Designing an antibody Fv against ciliate nuclear transport factor 2

Our target is nuclear transport factor 2 from Ciliophora, possibly just one domain of the protein. The site is a largely helical surface, bordered by loops and a stretch of strand.

The target sequence: MADFNSVGLQFVQYYYNQFQVNRAELTNLFTDQSMLSFEGEHFRGTQQIIQKFQSLGMQKISHQIVTHDVQPSSTPGGIIIFVTGLLKMDEDAPMKFTQVFHLNQTPSGSYYVHNTVFRLNLG

We start from this Fv: VH: QVQLVQSGAEVKKPGSSVKVSCKASGGTFKSMQLSWVRQAPGQGLEWMGGIIIALGITNYAQKFQGRVTITADESTSTAYMELSSLRSEDTAVYYCARNIPRLPNLALDVWGQGTTVTVSS VL: QSVLTQPPSVSEAPRQRVTISCSGSSSNIGSNDVNWYQQLPGKAPKLLIYYNDDRPSGVSDRFSGSKSGTSASLAISGLQSEDEADYYCAAWDNSLLEGVFGGGTQLTVL

Modelled complex:
Amino acid sequence: MADFNSVGLQFVQYYYNQFQVNRAELTNLFTDQSMLSFEGEHFRGTQQIIQKFQSLGMQKISHQIVTHDVQPSSTPGGIIIFVTGLLKMDEDAPMKFTQVFHLNQTPSGSYYVHNTVFRLNLG
Amino acid sequence: QVQLVQSGAEVKKPGSSVKVSCKASGGTFKSMQLSWVRQAPGQGLEWMGGIIIALGITNYAQKFQGRVTITADESTSTAYMELSSLRSEDTAVYYCARNIPRLPNLALDVWGQGTTVTVSS
Amino acid sequence: QSVLTQPPSVSEAPRQRVTISCSGSSSNIGSNDVNWYQQLPGKAPKLLIYYNDDRPSGVSDRFSGSKSGTSASLAISGLQSEDEADYYCAAWDNSLLEGVFGGGTQLTVL
């Protein structure tokens, strides 16, 4: 059986590392049907999603993952990932965040992001 | 225990290609990350590239970009590295190795036995 | 020229302690963890130290790693003839977006 915990951890590490050092590479994780919610705004498809990530500018962004939970979803091979952590922009104080991913699997077995929801934990 | 077993030695002419296989056993192949590292005679280790199998994502060192292709076949639990347009300086031992699945991706805890590739006319 | 710089060779007497240095930059050792490999003659490399100072199961506590700034060090105490090998440091480089190795250090136990 697939090790959902190992796959989920690998995805989380890859995603946030690329977000920090090479955001353009994240295009390979999305499809035209993918959806991002970012602080309540919705973006659909690879183009809109990557444009949103690029709009955050040249700020130094770092993530510290505090917890992650991984579960198989009801779709065959699908994985739900729940992340909590700290987000730091430049030299600002860290802010708590939560992010959810729903990964689906192609017939060839590769994973991609079908849904992701990002929120700062402000109250 | 995870083991990586590589294909046998090869002798190639300049300008040709070589494709080295790396068969994994004793683990869940889909969940692996693999790197390819080479070592020319009397020289040090050189990272060529890697693959995150579950995600289908490859990354290549700039020196090899355009000449190297790394693939994986889940049905046979086998990864491949193909190096094209071979030159005499590509004579080396080529290793596959498993990354520990945490950042950074250079903690290589299981190594194949190596495949000697000799490029000569 | 290797991205990470190591001395080409070091030597020390049995039962003594030796250190092997590894010098890098802010884009590699300064930002990412250092791993160390031992390569016995004619053998594949073996992971000796990962994440700066962690040892895999089966690696003696005579081996230790440390990191400060953009430099790292591998220390070997209680030297034995079996420790004669080549030693490599390695790290990810955020600028090159690739893995980098040191040029290797040949250890001789005299």
């Amino acid at each position: 059986m697939a090790d959902f915990n190992s796959v989920g951890l690998q995805f989380v590490q890859y995603y946030y590392n690329q977000f920090q050092v090479n955001r353009a590479e994240l295009t390979n994780l999305f499809t035209d049907q993918s959806m991002l919610s970012f602080e309540g705004e919705h973006f659909r498809g690879t183009q809109q999603i990557i444009q949103k990530f690029q709009s955050l500018g040249m700020q130094k962004i770092s993530h510290q993952i505090v917890t992650h939970d991984v579960q198989p979803s009801s779709t065959p091979g699908g994985i739900i990932i729940f992340v909590t952590g700290l987000l730091k922009m430049d030299e600002d104080a860290p802010m708590k965040f939560t992010q959810v991913f729903h990964l689906n699997q192609t017939p060839s077995g590769s994973y991609y992001v079908h849904n992701t929801v990002f929120r700062l934990n402000l109250g | 225990q995870v083991q990586l077993v590589q294909s046998g030695a090869e002798v190639k002419k300049p300008g040709s290609s070589v494709k080295v296989s790396c068969k994994a056993s004793g683990g869940t192949f889909k969940s692996m990350q693999l790197s390819w590292v080479r070592q020319a005679p009397g020289q040090g280790l050189e990272w060529m590239g890697g693959i995150i199998i579950a995600l289908g994502i490859t990354n290549y060192a700039q020196k090899f970009q355009g000449r190297v292709t790394i693939t994986a076949d889940e049905s046979t639990s086998t990864a491949y590295m193909e190096l094209s347009s071979l030159r005499s300086e590509d004579t080396a031992v080529y290793y596959c190795a498993r990354n520990i699945p945490r950042l950074p991706n250079l903690a290589l805890d299981v190594w194949g036995q190596g495949t000697t590739v000799t490029v000569s006319s | 020229q290797s991205v990470l710089t190591q001395p080409p060779s070091v030597s020390e007497a049995p039962r003594q302690r030796v250190t092997i240095s590894c010098s890098g930059s802010s884009s590699n050792i300064g930002s990412n963890d250092v791993n160390w490999y031992q390569q016995l003659p004619g053998k594949a490399p073996k992971l000796l130290i990962y994440y700066n100072d962690d040892r895999p199961s089966g690696v003696s506590d005579r081996f230790s790693g440390s990191k400060s700034g953009t430099s790292a060090s591998l220390a070997i105490s209680g030297l034995q003839s079996e420790d004669e090998a080549d030693y490599y440091c390695a790290a990810w480089d955020n600028s090159l977006l690739e893995g980098v190795f040191g040029g290797g250090t040949q250890l001789t136990v005299l």

On the target, helices present Val7, Gln10, Phe11, Gln13, Tyr14, Asn17 and Val21, with Gln105, Gly109 and Tyr111 in strands alongside. Binder residues carry HC or LC for heavy or light chain, and unprefixed residues are the target's. Numbering runs sequentially along each chain, not by an antibody scheme.

Every structure and outcome here is a computed prediction, and none comes from an assay. Each candidate adds one mutation to the parent sequence, meaning the best design so far.

1. We begin in CDR-L3 with arginine in place of LC Leu97, and the complex is predicted to form about as readily. Leucine rests against Asn22 in a target loop, and so does arginine. This spot seems to accept either a greasy or a charged side chain. The parent sequence stays as it is.

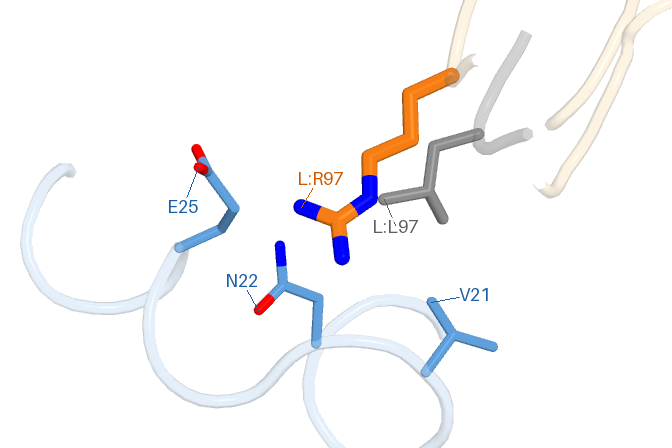
Arginine in place of LC Leu97 near Val21, Asn22 and Glu25, with the old side chain gray, the new one orange and target residues blue. Here and below, any dashes link polar atoms that lie close in one sampled model; the description keeps to bonds found in a majority of the models.

2. As for glycine in place of HC Ser31, in CDR-H1, the binder ends up with far worse predicted binding. Serine hydrogen-bonds to Gln10 through its backbone, while the glycine candidate has no reliable placement on the target. Glycine keeps those backbone atoms, so the cost may lie in a floppier loop or the missing hydroxyl. We keep serine.

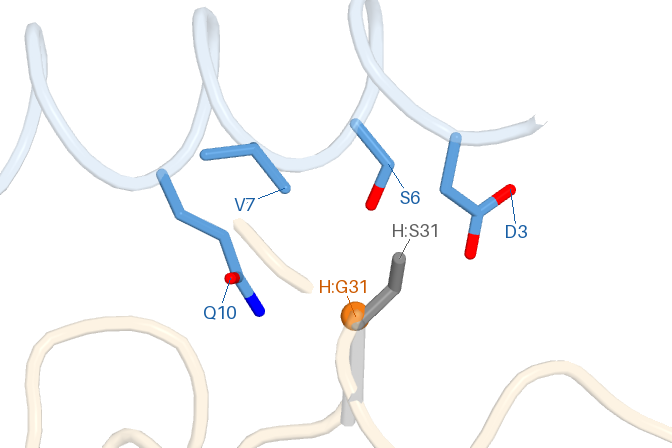
Glycine in place of HC Ser31, with Asp3, Ser6, Val7 and Gln10.

3. Now arginine in place of HC Ile52, in CDR-H2, versus the parent sequence: far weaker, by prediction. Isoleucine lies against the ring of Tyr14, and with arginine no convincing complex emerges. A long, charged side chain is probably a poor substitute for a compact hydrophobic one here, so isoleucine remains.

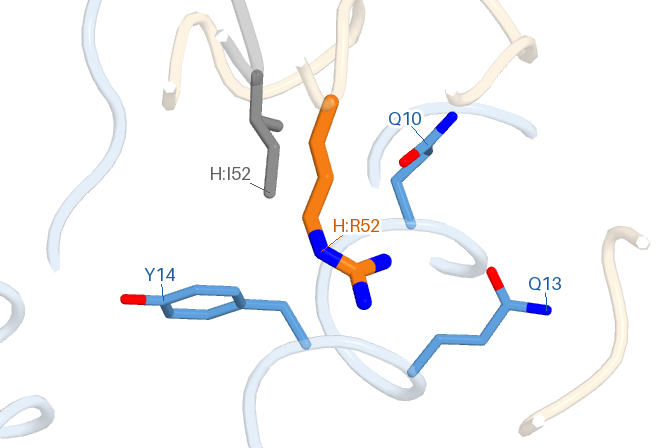
Arginine in place of HC Ile52, with Gln10, Gln13 and Tyr14.

4. With arginine in place of LC Asn94, in CDR-L3, modelled binding moves sharply downward. Asparagine only grazes Val21, yet the mutation leaves the Fv without a dependable binding position. So faint a contact doesn't explain so large a loss, and we stay with asparagine.

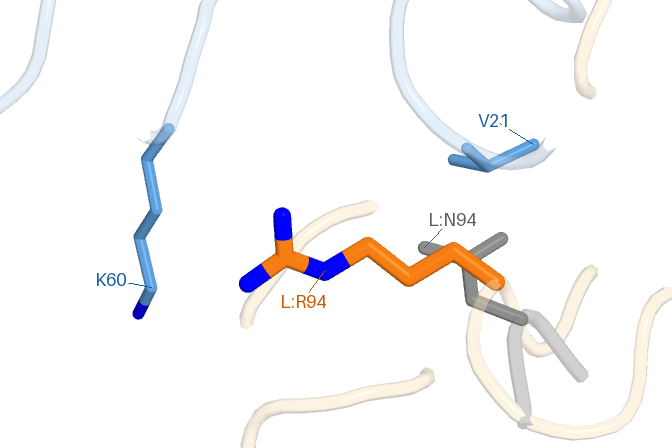
Arginine in place of LC Asn94, with Val21 and Lys60.

5. With valine in place of HC Ile57, in CDR-H2, the complex is predicted to form more readily. Both residues sit against Tyr14, so the contacts offer no clear reason. Valine keeps the branched, hydrophobic shape with one carbon fewer, and may simply fit more comfortably. This candidate becomes the parent sequence.

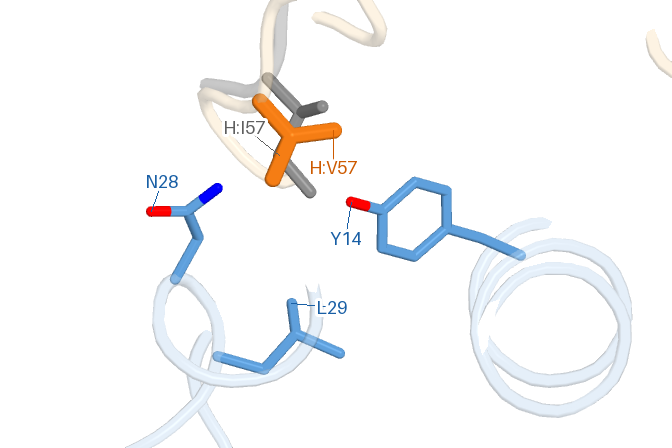
Valine in place of HC Ile57, with Tyr14, Asn28 and Leu29.

6. As for leucine in place of HC Ile52, the binder is expected to bind worse. Leucine still meets Tyr14, but Gln10 loses both its hydrogen bond from HC Gln33 and its packing with HC Pro101. These side chains are isomers, so moving the branch point apparently suffices to unsettle the neighboring loops. We keep isoleucine.

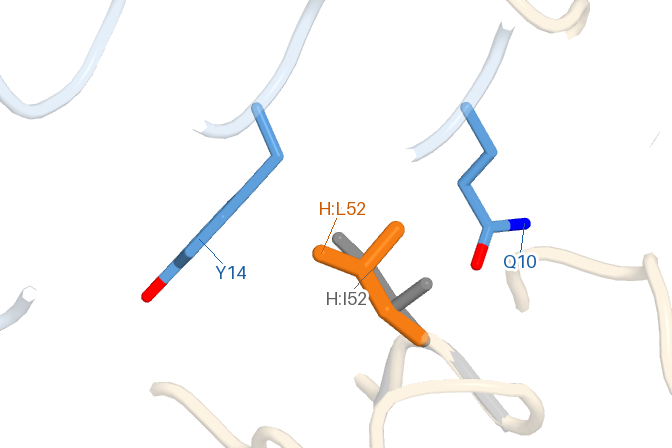
Leucine in place of HC Ile52, with Gln10 and Tyr14.

7. Methionine in place of HC Ile52, against the parent sequence, is computed to be far weaker. Where isoleucine packs against Tyr14, methionine yields no trustworthy arrangement of the complex. Taken with arginine and leucine, this suggests that the position needs isoleucine's shape, branched right next to the backbone, and that hydrophobicity alone is not enough. Isoleucine stays.

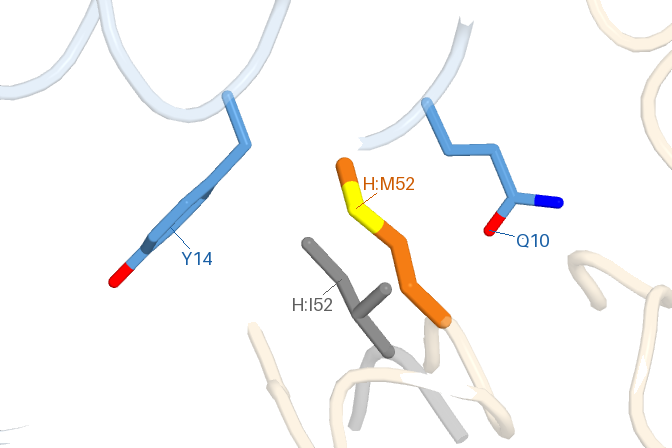
Methionine in place of HC Ile52, with Gln10 and Tyr14.

8. With tyrosine in place of HC Leu55, in CDR-H2, predicted binding drops steeply. Leucine nestles against Phe11 and Tyr14, whereas the tyrosine candidate cannot be placed with any assurance. Perhaps this aromatic patch has no room for a longer side chain with a polar tip. We retain leucine.

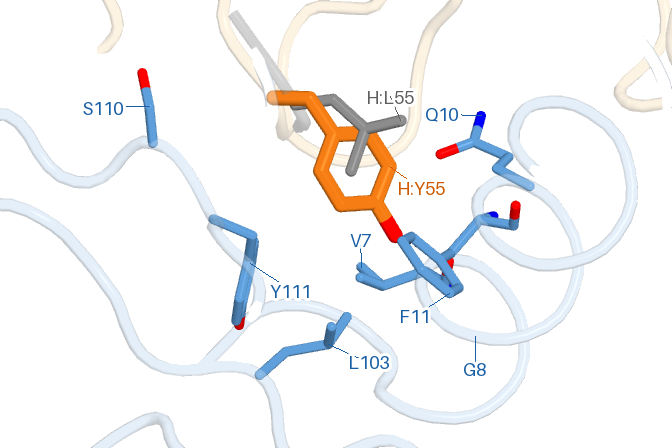
Tyrosine in place of HC Leu55, with the target's Val7, Gly8, Gln10, Phe11, Leu103, Ser110 and Tyr111.

9. With isoleucine in place of HC Leu103, in CDR-H3, the modelled complex forms more readily. Leucine packs only on Tyr14. Isoleucine keeps that contact, adds Gln10 and Gln13, and hydrogen-bonds to Gln13 through its backbone. Next door, HC Pro104 now reaches Asn17. The earlier branch point may help seat the loop along the helix. We carry this mutation forward.

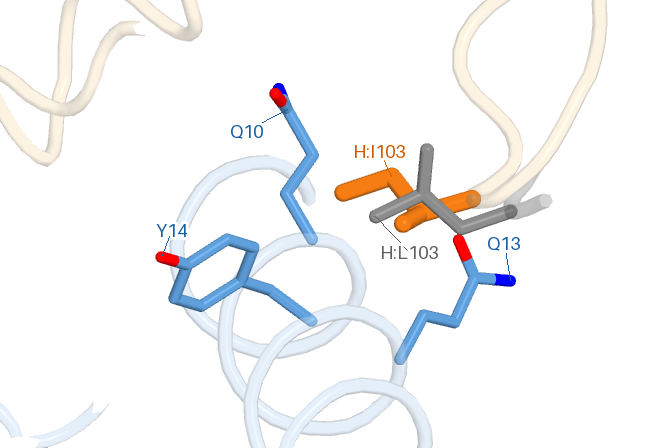
Isoleucine in place of HC Leu103, with Gln10, Gln13 and Tyr14.

10. As for proline in place of HC Ala54, in CDR-H2, predicted binding ends up worse. Like alanine, proline touches Val7 and makes a backbone-to-backbone hydrogen bond with Tyr111. But HC Lys30 loses its hydrogen bond to the Gly109 backbone and its packing against Tyr111. The rigid ring may shift how the neighboring loops meet the strand. The parent sequence is unchanged.

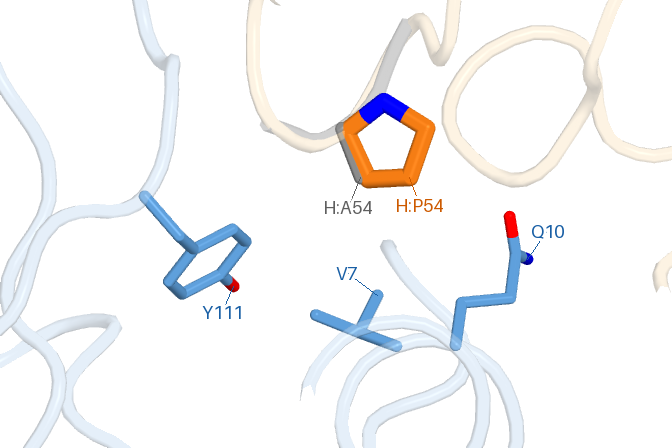
Proline in place of HC Ala54, with Val7, Gln10 and Tyr111.

11. Lysine in place of HC Gly56, also in CDR-H2, versus the parent sequence: roughly equivalent in the prediction. Glycine just brushes Ser110, while lysine lies against Ser108 and Gly109. Meanwhile, HC Lys30 lets go of Gly109 and Tyr111, and HC Ile52 comes away from Tyr14. The gains and losses seem to cancel, and we keep glycine.

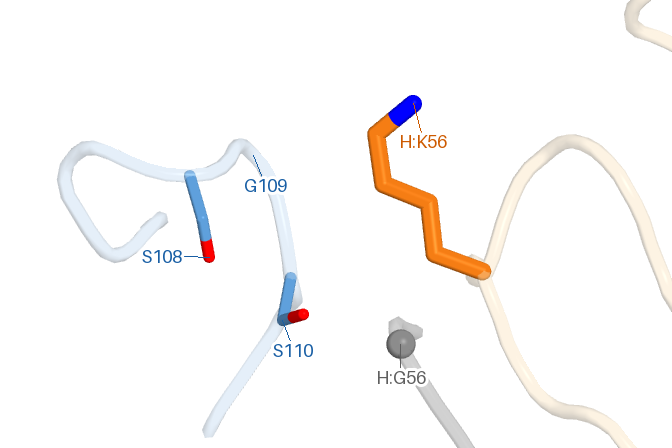
Lysine in place of HC Gly56, with Ser108, Gly109 and Ser110.

12. With histidine in place of HC Met32, in CDR-H1, computed binding falls a long way. Methionine scarcely reaches Gln10, but with histidine the complex has no well-defined geometry. The contact alone cannot account for that. Methionine may support the loop from within, between two residues that hydrogen-bond to Gln10. We leave it in place.

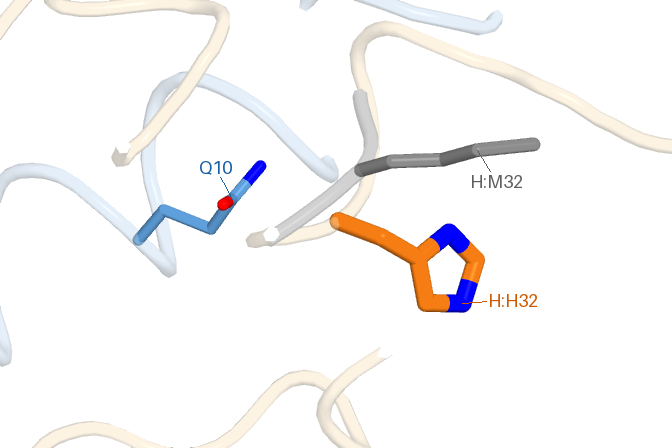
Histidine in place of HC Met32, with Gln10.

13. With histidine in place of HC Ala54, the complex is predicted to form far less readily. Alanine has its Val7 contact and its backbone bond to Tyr111, whereas histidine gives no credible docking. The surroundings are largely hydrophobic, and a plausible reading is that the ring's polar nitrogens find no partners there. We discard this candidate.

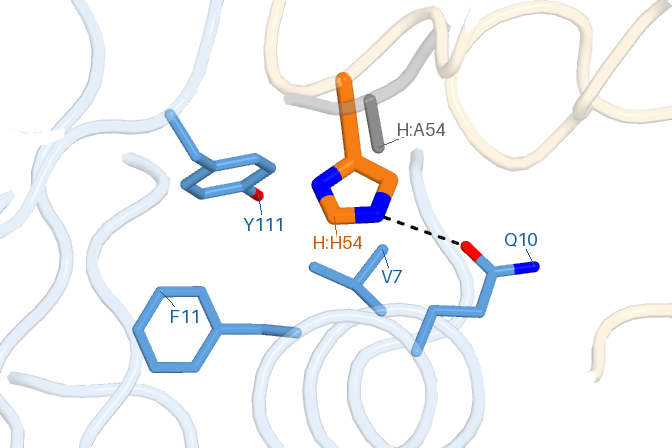
Histidine in place of HC Ala54, with Val7, Gln10, Phe11 and Tyr111.

14. As for lysine in place of HC Leu55, the binder is expected to bind far worse. Leucine packs against Phe11 and Tyr14, and with lysine the Fv settles into no clear position. Burying a charge among those rings is likely costly. Both lysine and tyrosine are longer and more polar than leucine, which we again keep.

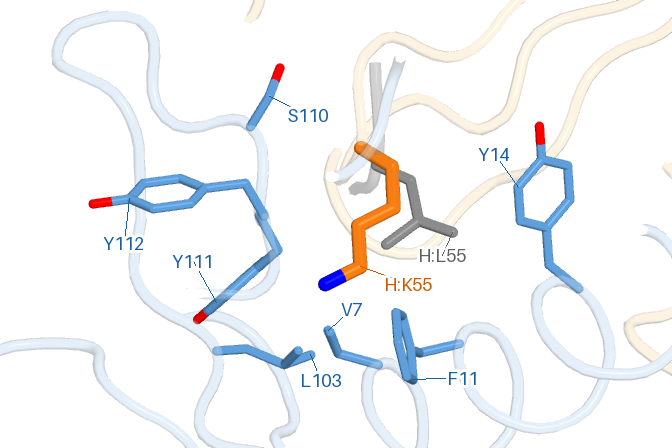
Lysine in place of HC Leu55, overlaid on the earlier design's pose, with the target's Val7, Phe11, Tyr14, Leu103, Ser110, Tyr111 and Tyr112.

15. Phenylalanine in place of HC Ala54, against the parent sequence, is predicted to be stronger. It preserves alanine's Val7 contact and backbone bond to Tyr111, and its ring also packs against Gln10, Phe11 and Tyr111. HC Lys30 gains a hydrogen bond to Gln105, HC Leu55 trades Phe11 for Tyr111, and HC Gln33 stops packing on Gln10 but still hydrogen-bonds to it. So there is room for a ring here, and the contrast with histidine suggests it should be nonpolar. We adopt this mutation.

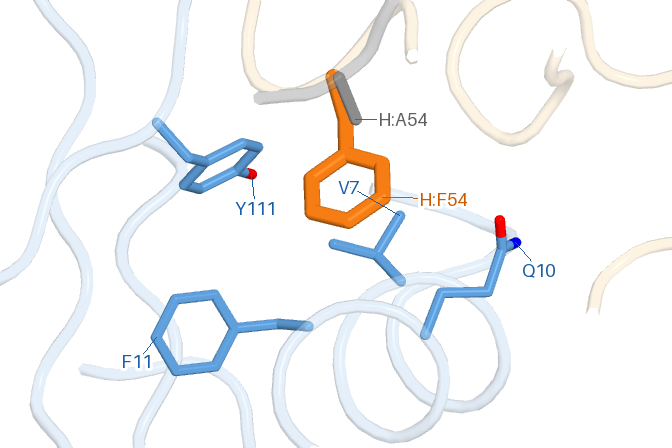
Phenylalanine in place of HC Ala54, with Val7, Gln10, Phe11 and Tyr111.

That brings us to the best design overall, which carries HC Phe54, HC Val57 and HC Ile103. It is predicted to bind far better than the starting Fv, with a confidently modelled interface.

The final sequence: VH: QVQLVQSGAEVKKPGSSVKVSCKASGGTFKSMQLSWVRQAPGQGLEWMGGIIIFLGVTNYAQKFQGRVTITADESTSTAYMELSSLRSEDTAVYYCARNIPRIPNLALDVWGQGTTVTVSS VL: QSVLTQPPSVSEAPRQRVTISCSGSSSNIGSNDVNWYQQLPGKAPKLLIYYNDDRPSGVSDRFSGSKSGTSASLAISGLQSEDEADYYCAAWDNSLLEGVFGGGTQLTVL

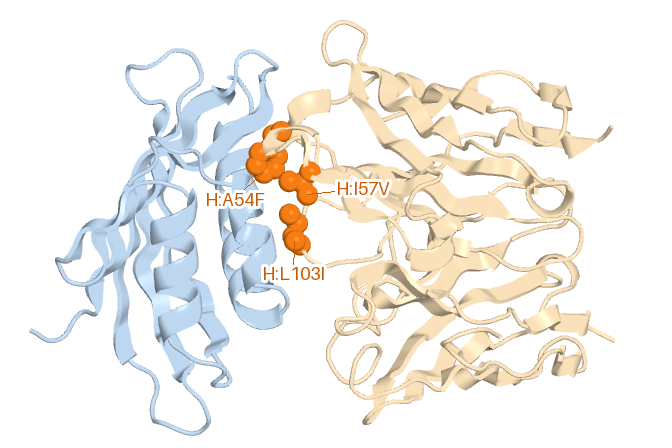
The whole final complex, with the target pale blue, the binder pale orange and side chains that differ from the start as orange spheres.

So what does this target want? The predictions favor hydrophobic side chains of quite particular shapes. HC Phe54 supplies a nonpolar ring among Val7, Phe11 and Tyr111. Around Tyr14, they favor branched aliphatic residues: HC Ile52, HC Leu55, HC Val57 and HC Ile103.

Hydrogen bonds frame that core. Gln10 bonds with HC Gln33 and the backbone of HC Ser31, Gln13 with the backbone of HC Ile103, and Tyr111 with the backbone of HC Phe54. HC Lys30 reaches Gln105 and Gly109. At the edges, LC position 97 and HC position 56 tolerate a positive charge, without predicted benefit.

The predictions argue against long or charged side chains at HC positions 52 and 55, even leucine at HC 52, proline or histidine at HC 54, and glycine at HC 31. They also urge care with HC Met32 and LC Asn94, where the original contact is faint but the replacements tried are very costly.